User: What is the target, and where does the binder sit on it?

Reply: The target is endoribonuclease L-PSP from Bacillales. The site is a patch of loops that mixes charged and hydrophobic side chains. Every structure and binding effect discussed here is predicted, not measured.

User: Here is the target sequence: MKDVVKYRPVPKGQYELATRFGNIIYTAGMTPTVEGVLIKRGKLMASHSEETYRQIMQQATCNALSAAEEKLQTGEEIRQVISMTIYINAEERLNGHARIADFASTYLMEELGERGIGSRTTVGVSSLPGDAPVEVQLIVGVG

And here is the starting 65-residue minibinder: HKTLEEKKMERIAVALKYMIEHLTDLIEEAKNHGEDISVEEFVDEFSDIVDQFEEAAANIIARED

The predicted pose of the binder on its target:
Amino acid sequence: MKDVVKYRPVPKGQYELATRFGNIIYTAGMTPTVEGVLIKRGKLMASHSEETYRQIMQQATCNALSAAEEKLQTGEEIRQVISMTIYINAEERLNGHARIADFASTYLMEELGERGIGSRTTVGVSSLPGDAPVEVQLIVGVG
Amino acid sequence: HKTLEEKKMERIAVALKYMIEHLTDLIEEAKNHGEDISVEEFVDEFSDIVDQFEEAAANIIARED
């Protein structure tokens, strides 16, 4: 199984990858890059395999989690994923938004256990920056 | 014990691998669907793929860890 690659993302413009206010961390929308390059470009298609969906979604989610982790102080951990928002650059015929989003939830459950499951919003969009196939934003509580 | 320079080269190689995959996909699209992509569209897409790599590479070069 192709594994998600952990690396430290860097911002691609005038914004922070994550912002901390008190014990809550908000990430930017993160795309499925490895070393700054998308692992896949273009719309998610109904003809793509489940493995393609999984790899794309879990890499984006890993990048969002890594962005949040960069804001932890020594000895802190993520206590709760409060909210996950998923944007899917979907072809018109693609109807599996929730199923595709479940790969992100599965990744968070594997990494954080029950603390990785919070509210979730999943929407299709007409385009994403850099022709990214998906974008994931996390809001997490820390302590 | 890898040096900083060795780490940067490994990161560049990973980024390059994905750029090559995207360029390969673009070439296959042009071969299989050449009537559906103009030369201008091909060059624009090529430029976008290269730009993403160049930005990633610049960030890798600038890293201190």

If the binder's Glu55Gln variant were made, would it lose grip on the target?

Reply: No, its predicted grip stays about the same. Glu55, on helix 2, rests against the target's Lys12, while glutamine finds no steady partner, so that contact seems dispensable. The starting design remains the current lead.

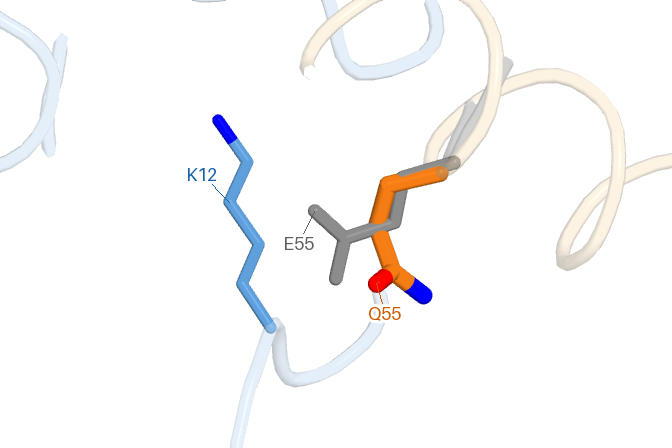
Glu55Gln near the target's Lys12, with the old side chain gray, the new one orange and target residues blue. Dashes in these pictures mark polar contacts in a single prediction; the text goes by what most predictions agree on, which may be fewer bonds.

User: Is the Gln52Phe version a better binder than the current lead?

Reply: No, it is predicted to be far poorer. Gln52, on helix 2, lies against the target's Val37 and Leu38 and hydrogen-bonds to the Leu38 backbone. Phenylalanine cannot make that bond and meets the target's Lys12 and Gly130 instead. A new salt bridge from binder Glu55 to Lys12 apparently cannot compensate.

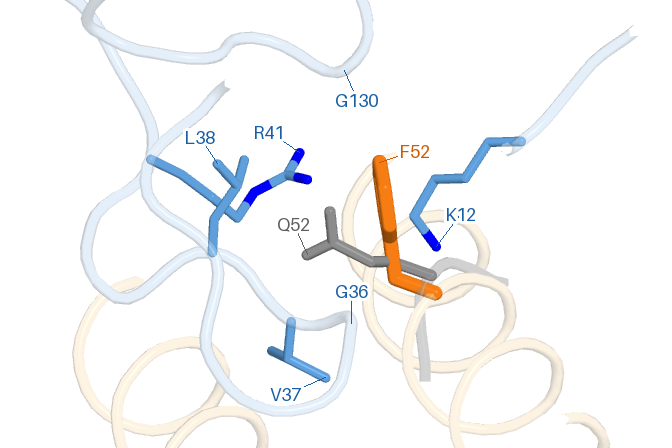
Gln52Phe with the target's Lys12, Val37, Leu38 and Gly130.

User: How would binding shift with Arg11Gln?

Reply: It would likely weaken. Both side chains reach from helix 1 to the target's Glu35, but glutamine lacks the positive charge that probably suits this acidic neighbour.

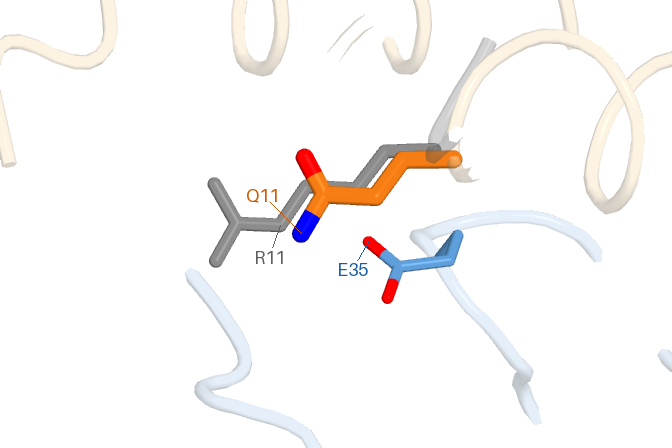
Arg11Gln beside the target's Glu35.

User: Tell me whether Ile49Thr gains or loses affinity.

Reply: It loses predicted affinity. Ile49, on helix 2, leans on the target's Arg41, which the smaller, more polar threonine only grazes. Lost nonpolar contact is the likely cost.

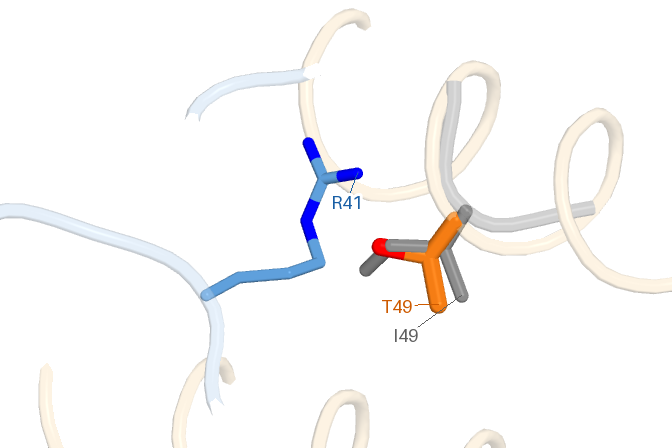
Ile49Thr beside the target's Arg41.

User: Would Gln52Glu loosen the binder's grip?

Reply: No, its grip is predicted to tighten, and this becomes the current lead. Glutamate keeps the contacts with the target's Val37 and Leu38, including the backbone hydrogen bond, and adds salt bridges to its Lys12 and Arg41. Binder Glu45 loses its own bridge to Arg41, but adding charge at position 52 without changing shape seems worth the trade.

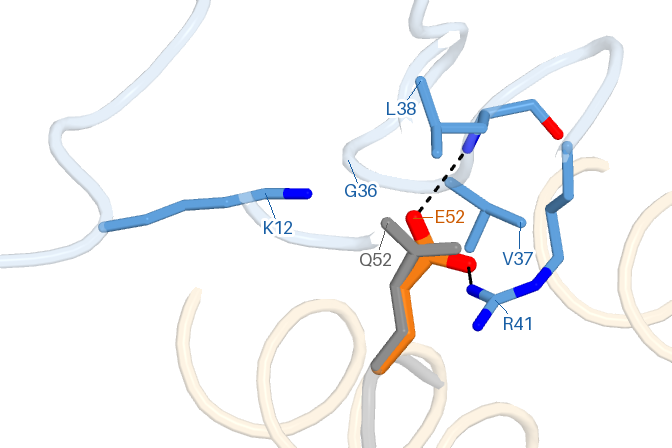
Gln52Glu among the target's Lys12, Val37, Leu38 and Arg41.

User: Is Arg11Trp, added to that design, a better binder?

Reply: No, it is modelled as poorer. Tryptophan still touches the target's Glu35, as arginine does. As with glutamine, contact without positive charge appears to be worth less.

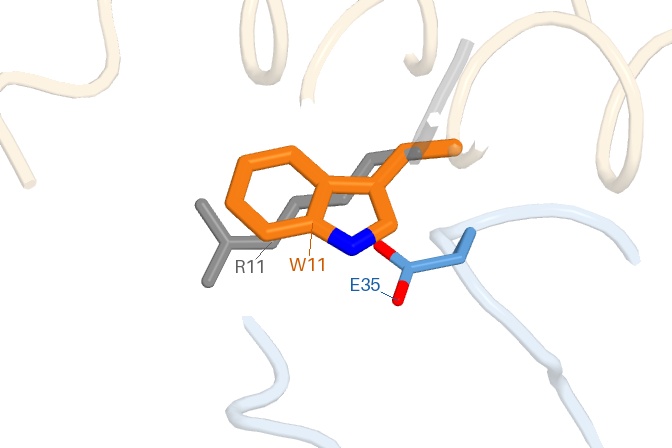
Arg11Trp beside the target's Glu35.

User: How would binding respond to His22Arg?

Reply: It would probably weaken sharply. His22, on helix 1, hydrogen-bonds to the target's Leu38 backbone and touches its Lys40 and Arg41. Arginine keeps these contacts and also presses on Leu38, but brings positive charge close to Arg41. Binder Ile49 loses Arg41, and Glu52 loses both its bridge to Arg41 and its packing against Leu38. Repulsion and bulk plausibly disturb the whole cluster.

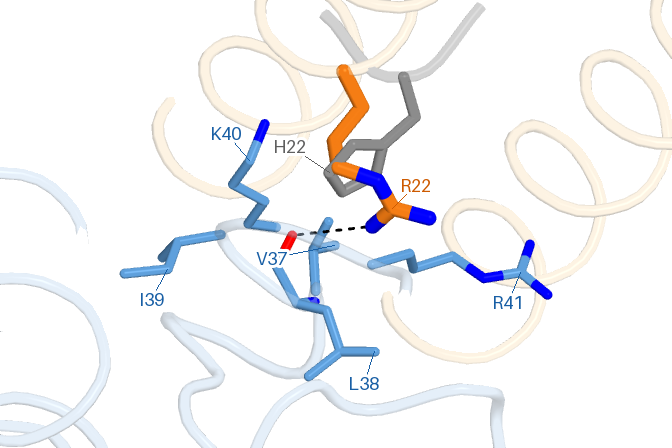
His22Arg with the target's Leu38, Lys40 and Arg41.

User: Does Val14Thr gain or lose affinity?

Reply: Neither; computed affinity is about unchanged, so the lead keeps valine. Threonine is similar in size and preserves this helix 1 contact with the target's Glu35. Binder Arg11 gains a salt bridge to Glu35, with no evident net benefit.

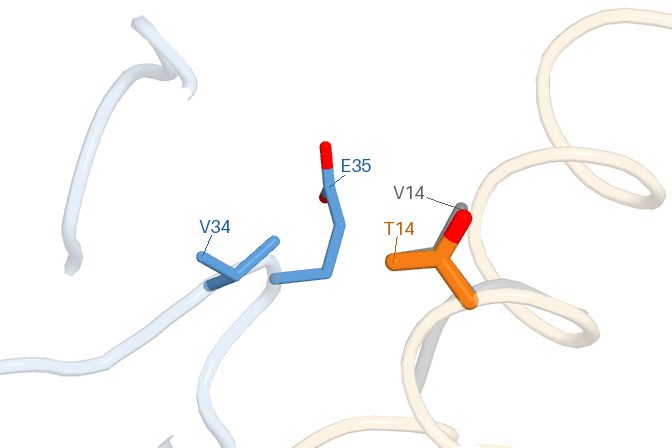
Val14Thr near the target's Val34 and Glu35.

User: If the Glu52Trp variant were made, would it lose grip?

Reply: Yes, its predicted grip loosens greatly. The variant has no reliably modelled placement, so its contacts are unknown. A bulky, neutral ring presumably cannot replace glutamate's salt bridges and its bond to the target's Leu38 backbone.

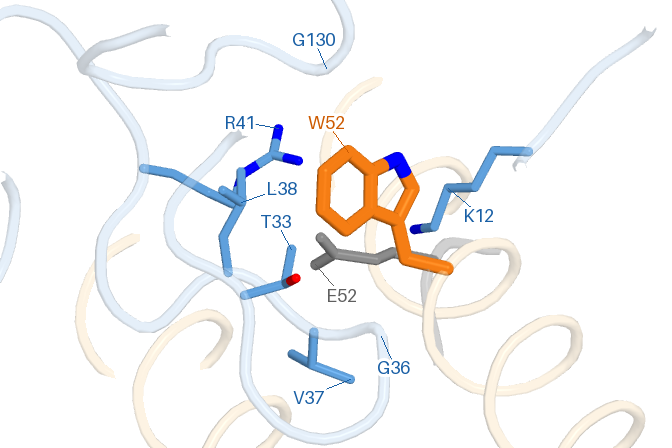
Glu52Trp with the target's Lys12, Val37, Leu38 and Arg41.

User: How would binding shift if the next step were Val14Tyr?

Reply: It would likely weaken. Tyrosine retains the target's Glu35 and also reaches its Val5 and Val34, so the contacts do not explain the loss. Since threonine is tolerated, the position may prefer a small side chain.

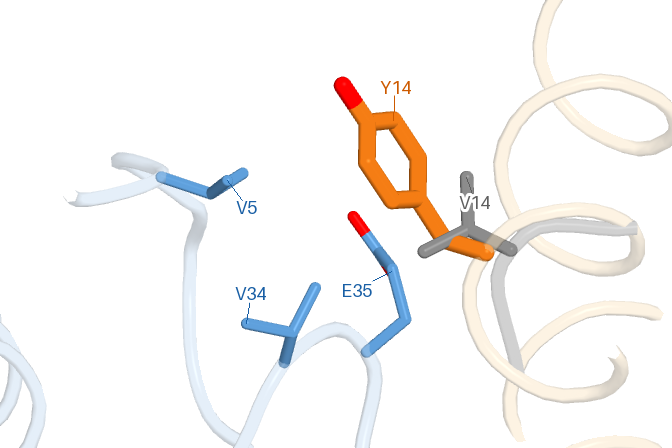
Val14Tyr with the target's Val5, Val34 and Glu35.

User: Tell me whether Phe53Leu gains or loses affinity.

Reply: It loses a great deal of predicted affinity. Phe53, on helix 2, only brushes the target's Val37, and leucine has no lasting target contact. Elsewhere, binder Val14 and Met19 pick up the target's Val34 and Val37 respectively, while Glu52 stops packing against Leu38. The ring may therefore matter indirectly, by holding the helices in position.

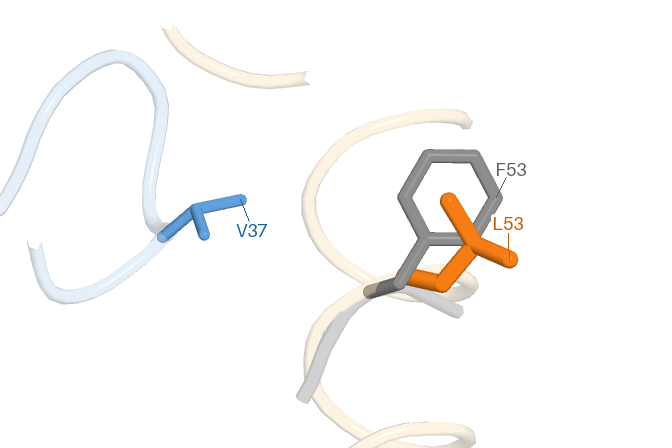
Phe53Leu near the target's Val37.

User: Would Tyr18Val cost the binder grip?

Reply: Yes, its grip is expected to loosen greatly. Tyr18, on helix 1, sits against the target's hydrophobic Val34, Val37 and Ile39. Valine touches the same residues but probably fills the space less well. A new hydrogen bond from binder His22 to the target's Arg41 backbone and a salt bridge from binder Glu29 to its Lys40 do not rescue it.

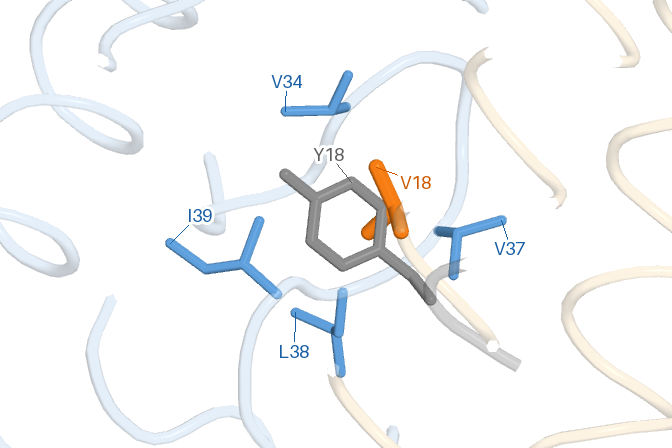
Tyr18Val against the target's Val34, Val37 and Ile39.

User: Is the His22Asn version a better binder than the current lead?

Reply: Yes, it is predicted to be better, and the mutation joins Gln52Glu in the lead. Asparagine keeps the hydrogen bond to the target's Leu38 backbone and the contact with Arg41, while giving up Lys40. A compact, neutral side chain may fit more comfortably beside these basic residues.

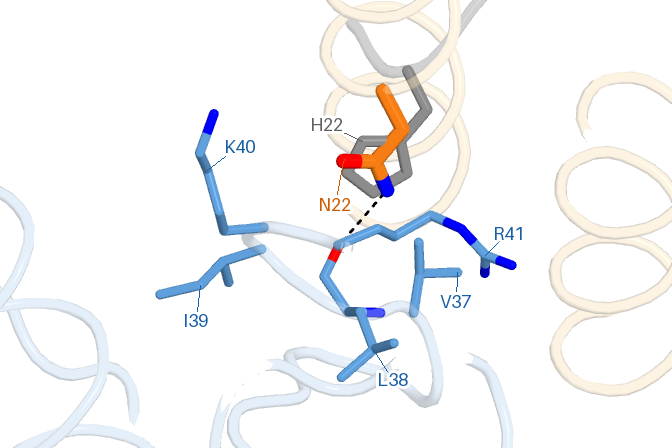
His22Asn with the target's Leu38, Lys40 and Arg41.

User: How would binding change with Phe53Tyr?

Reply: It would probably not shift, and the lead keeps phenylalanine. Either ring only skims the target's Val37. Set against the leucine result, this suggests that the aromatic ring is what counts.

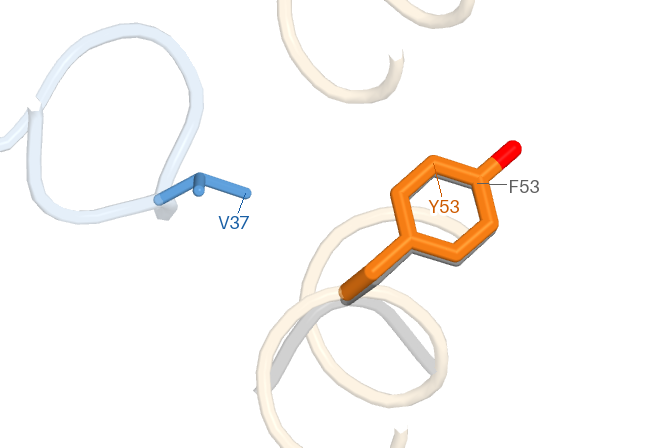
Phe53Tyr near the target's Val37.

User: Does Tyr18Arg gain or lose affinity?

Reply: It loses affinity in the prediction. Arginine keeps the target's Val37 and Ile39 and adds a hydrogen bond to the Ile39 backbone, but lets go of Val34. A charged side chain probably covers this hydrophobic patch less well.

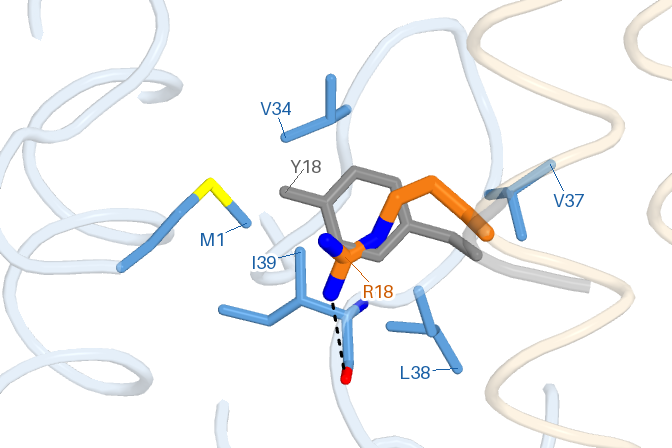
Tyr18Arg with the target's Val34, Val37 and Ile39.

User: Would the Tyr18Leu variant lose grip?

Reply: No, its modelled grip stays about the same, and the lead keeps tyrosine. Leucine likewise meets the target's Val34, Val37 and Ile39. Given the valine result, hydrophobic reach seems to matter more here than aromaticity.

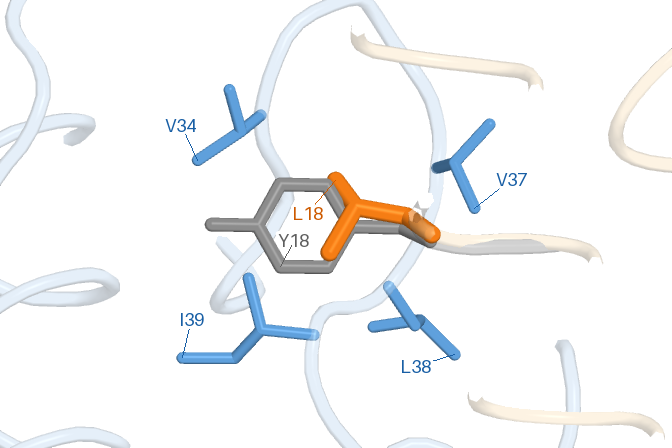
Tyr18Leu against the target's Val34, Val37 and Ile39.

User: Which design is best overall?

Reply: Gln52Glu/His22Asn, which is predicted to bind far better than the start and has a confidently modelled interface. Its sequence is: HKTLEEKKMERIAVALKYMIENLTDLIEEAKNHGEDISVEEFVDEFSDIVDEFEEAAANIIARED

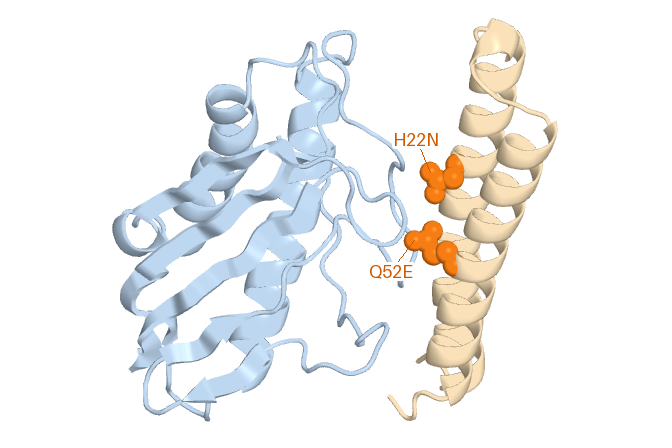
The whole final complex, with the target pale blue, the binder pale orange and the Gln52Glu/His22Asn side chains as orange spheres.

User: What does this target want from a binder?

Reply: The predictions favor hydrogen bonds to the target's Leu38 backbone from binder positions 22 and 52: a compact, neutral asparagine at 22, and a glutamate at 52 that also bridges to the target's Lys12 and Arg41. Around these, they favor a sizeable hydrophobic residue at binder position 18, an aromatic ring at 53, isoleucine over threonine at 49, arginine at 11 and a small side chain at 14. Binder Asp25 and Asp65 form salt bridges with the target's Lys40 and Arg8 respectively, though no step tests their value.

The predictions disfavor large rings at binder positions 14 and 52, arginine at 22, a short or positively charged residue at 18, and removing either the charge at 11 or the ring at 53.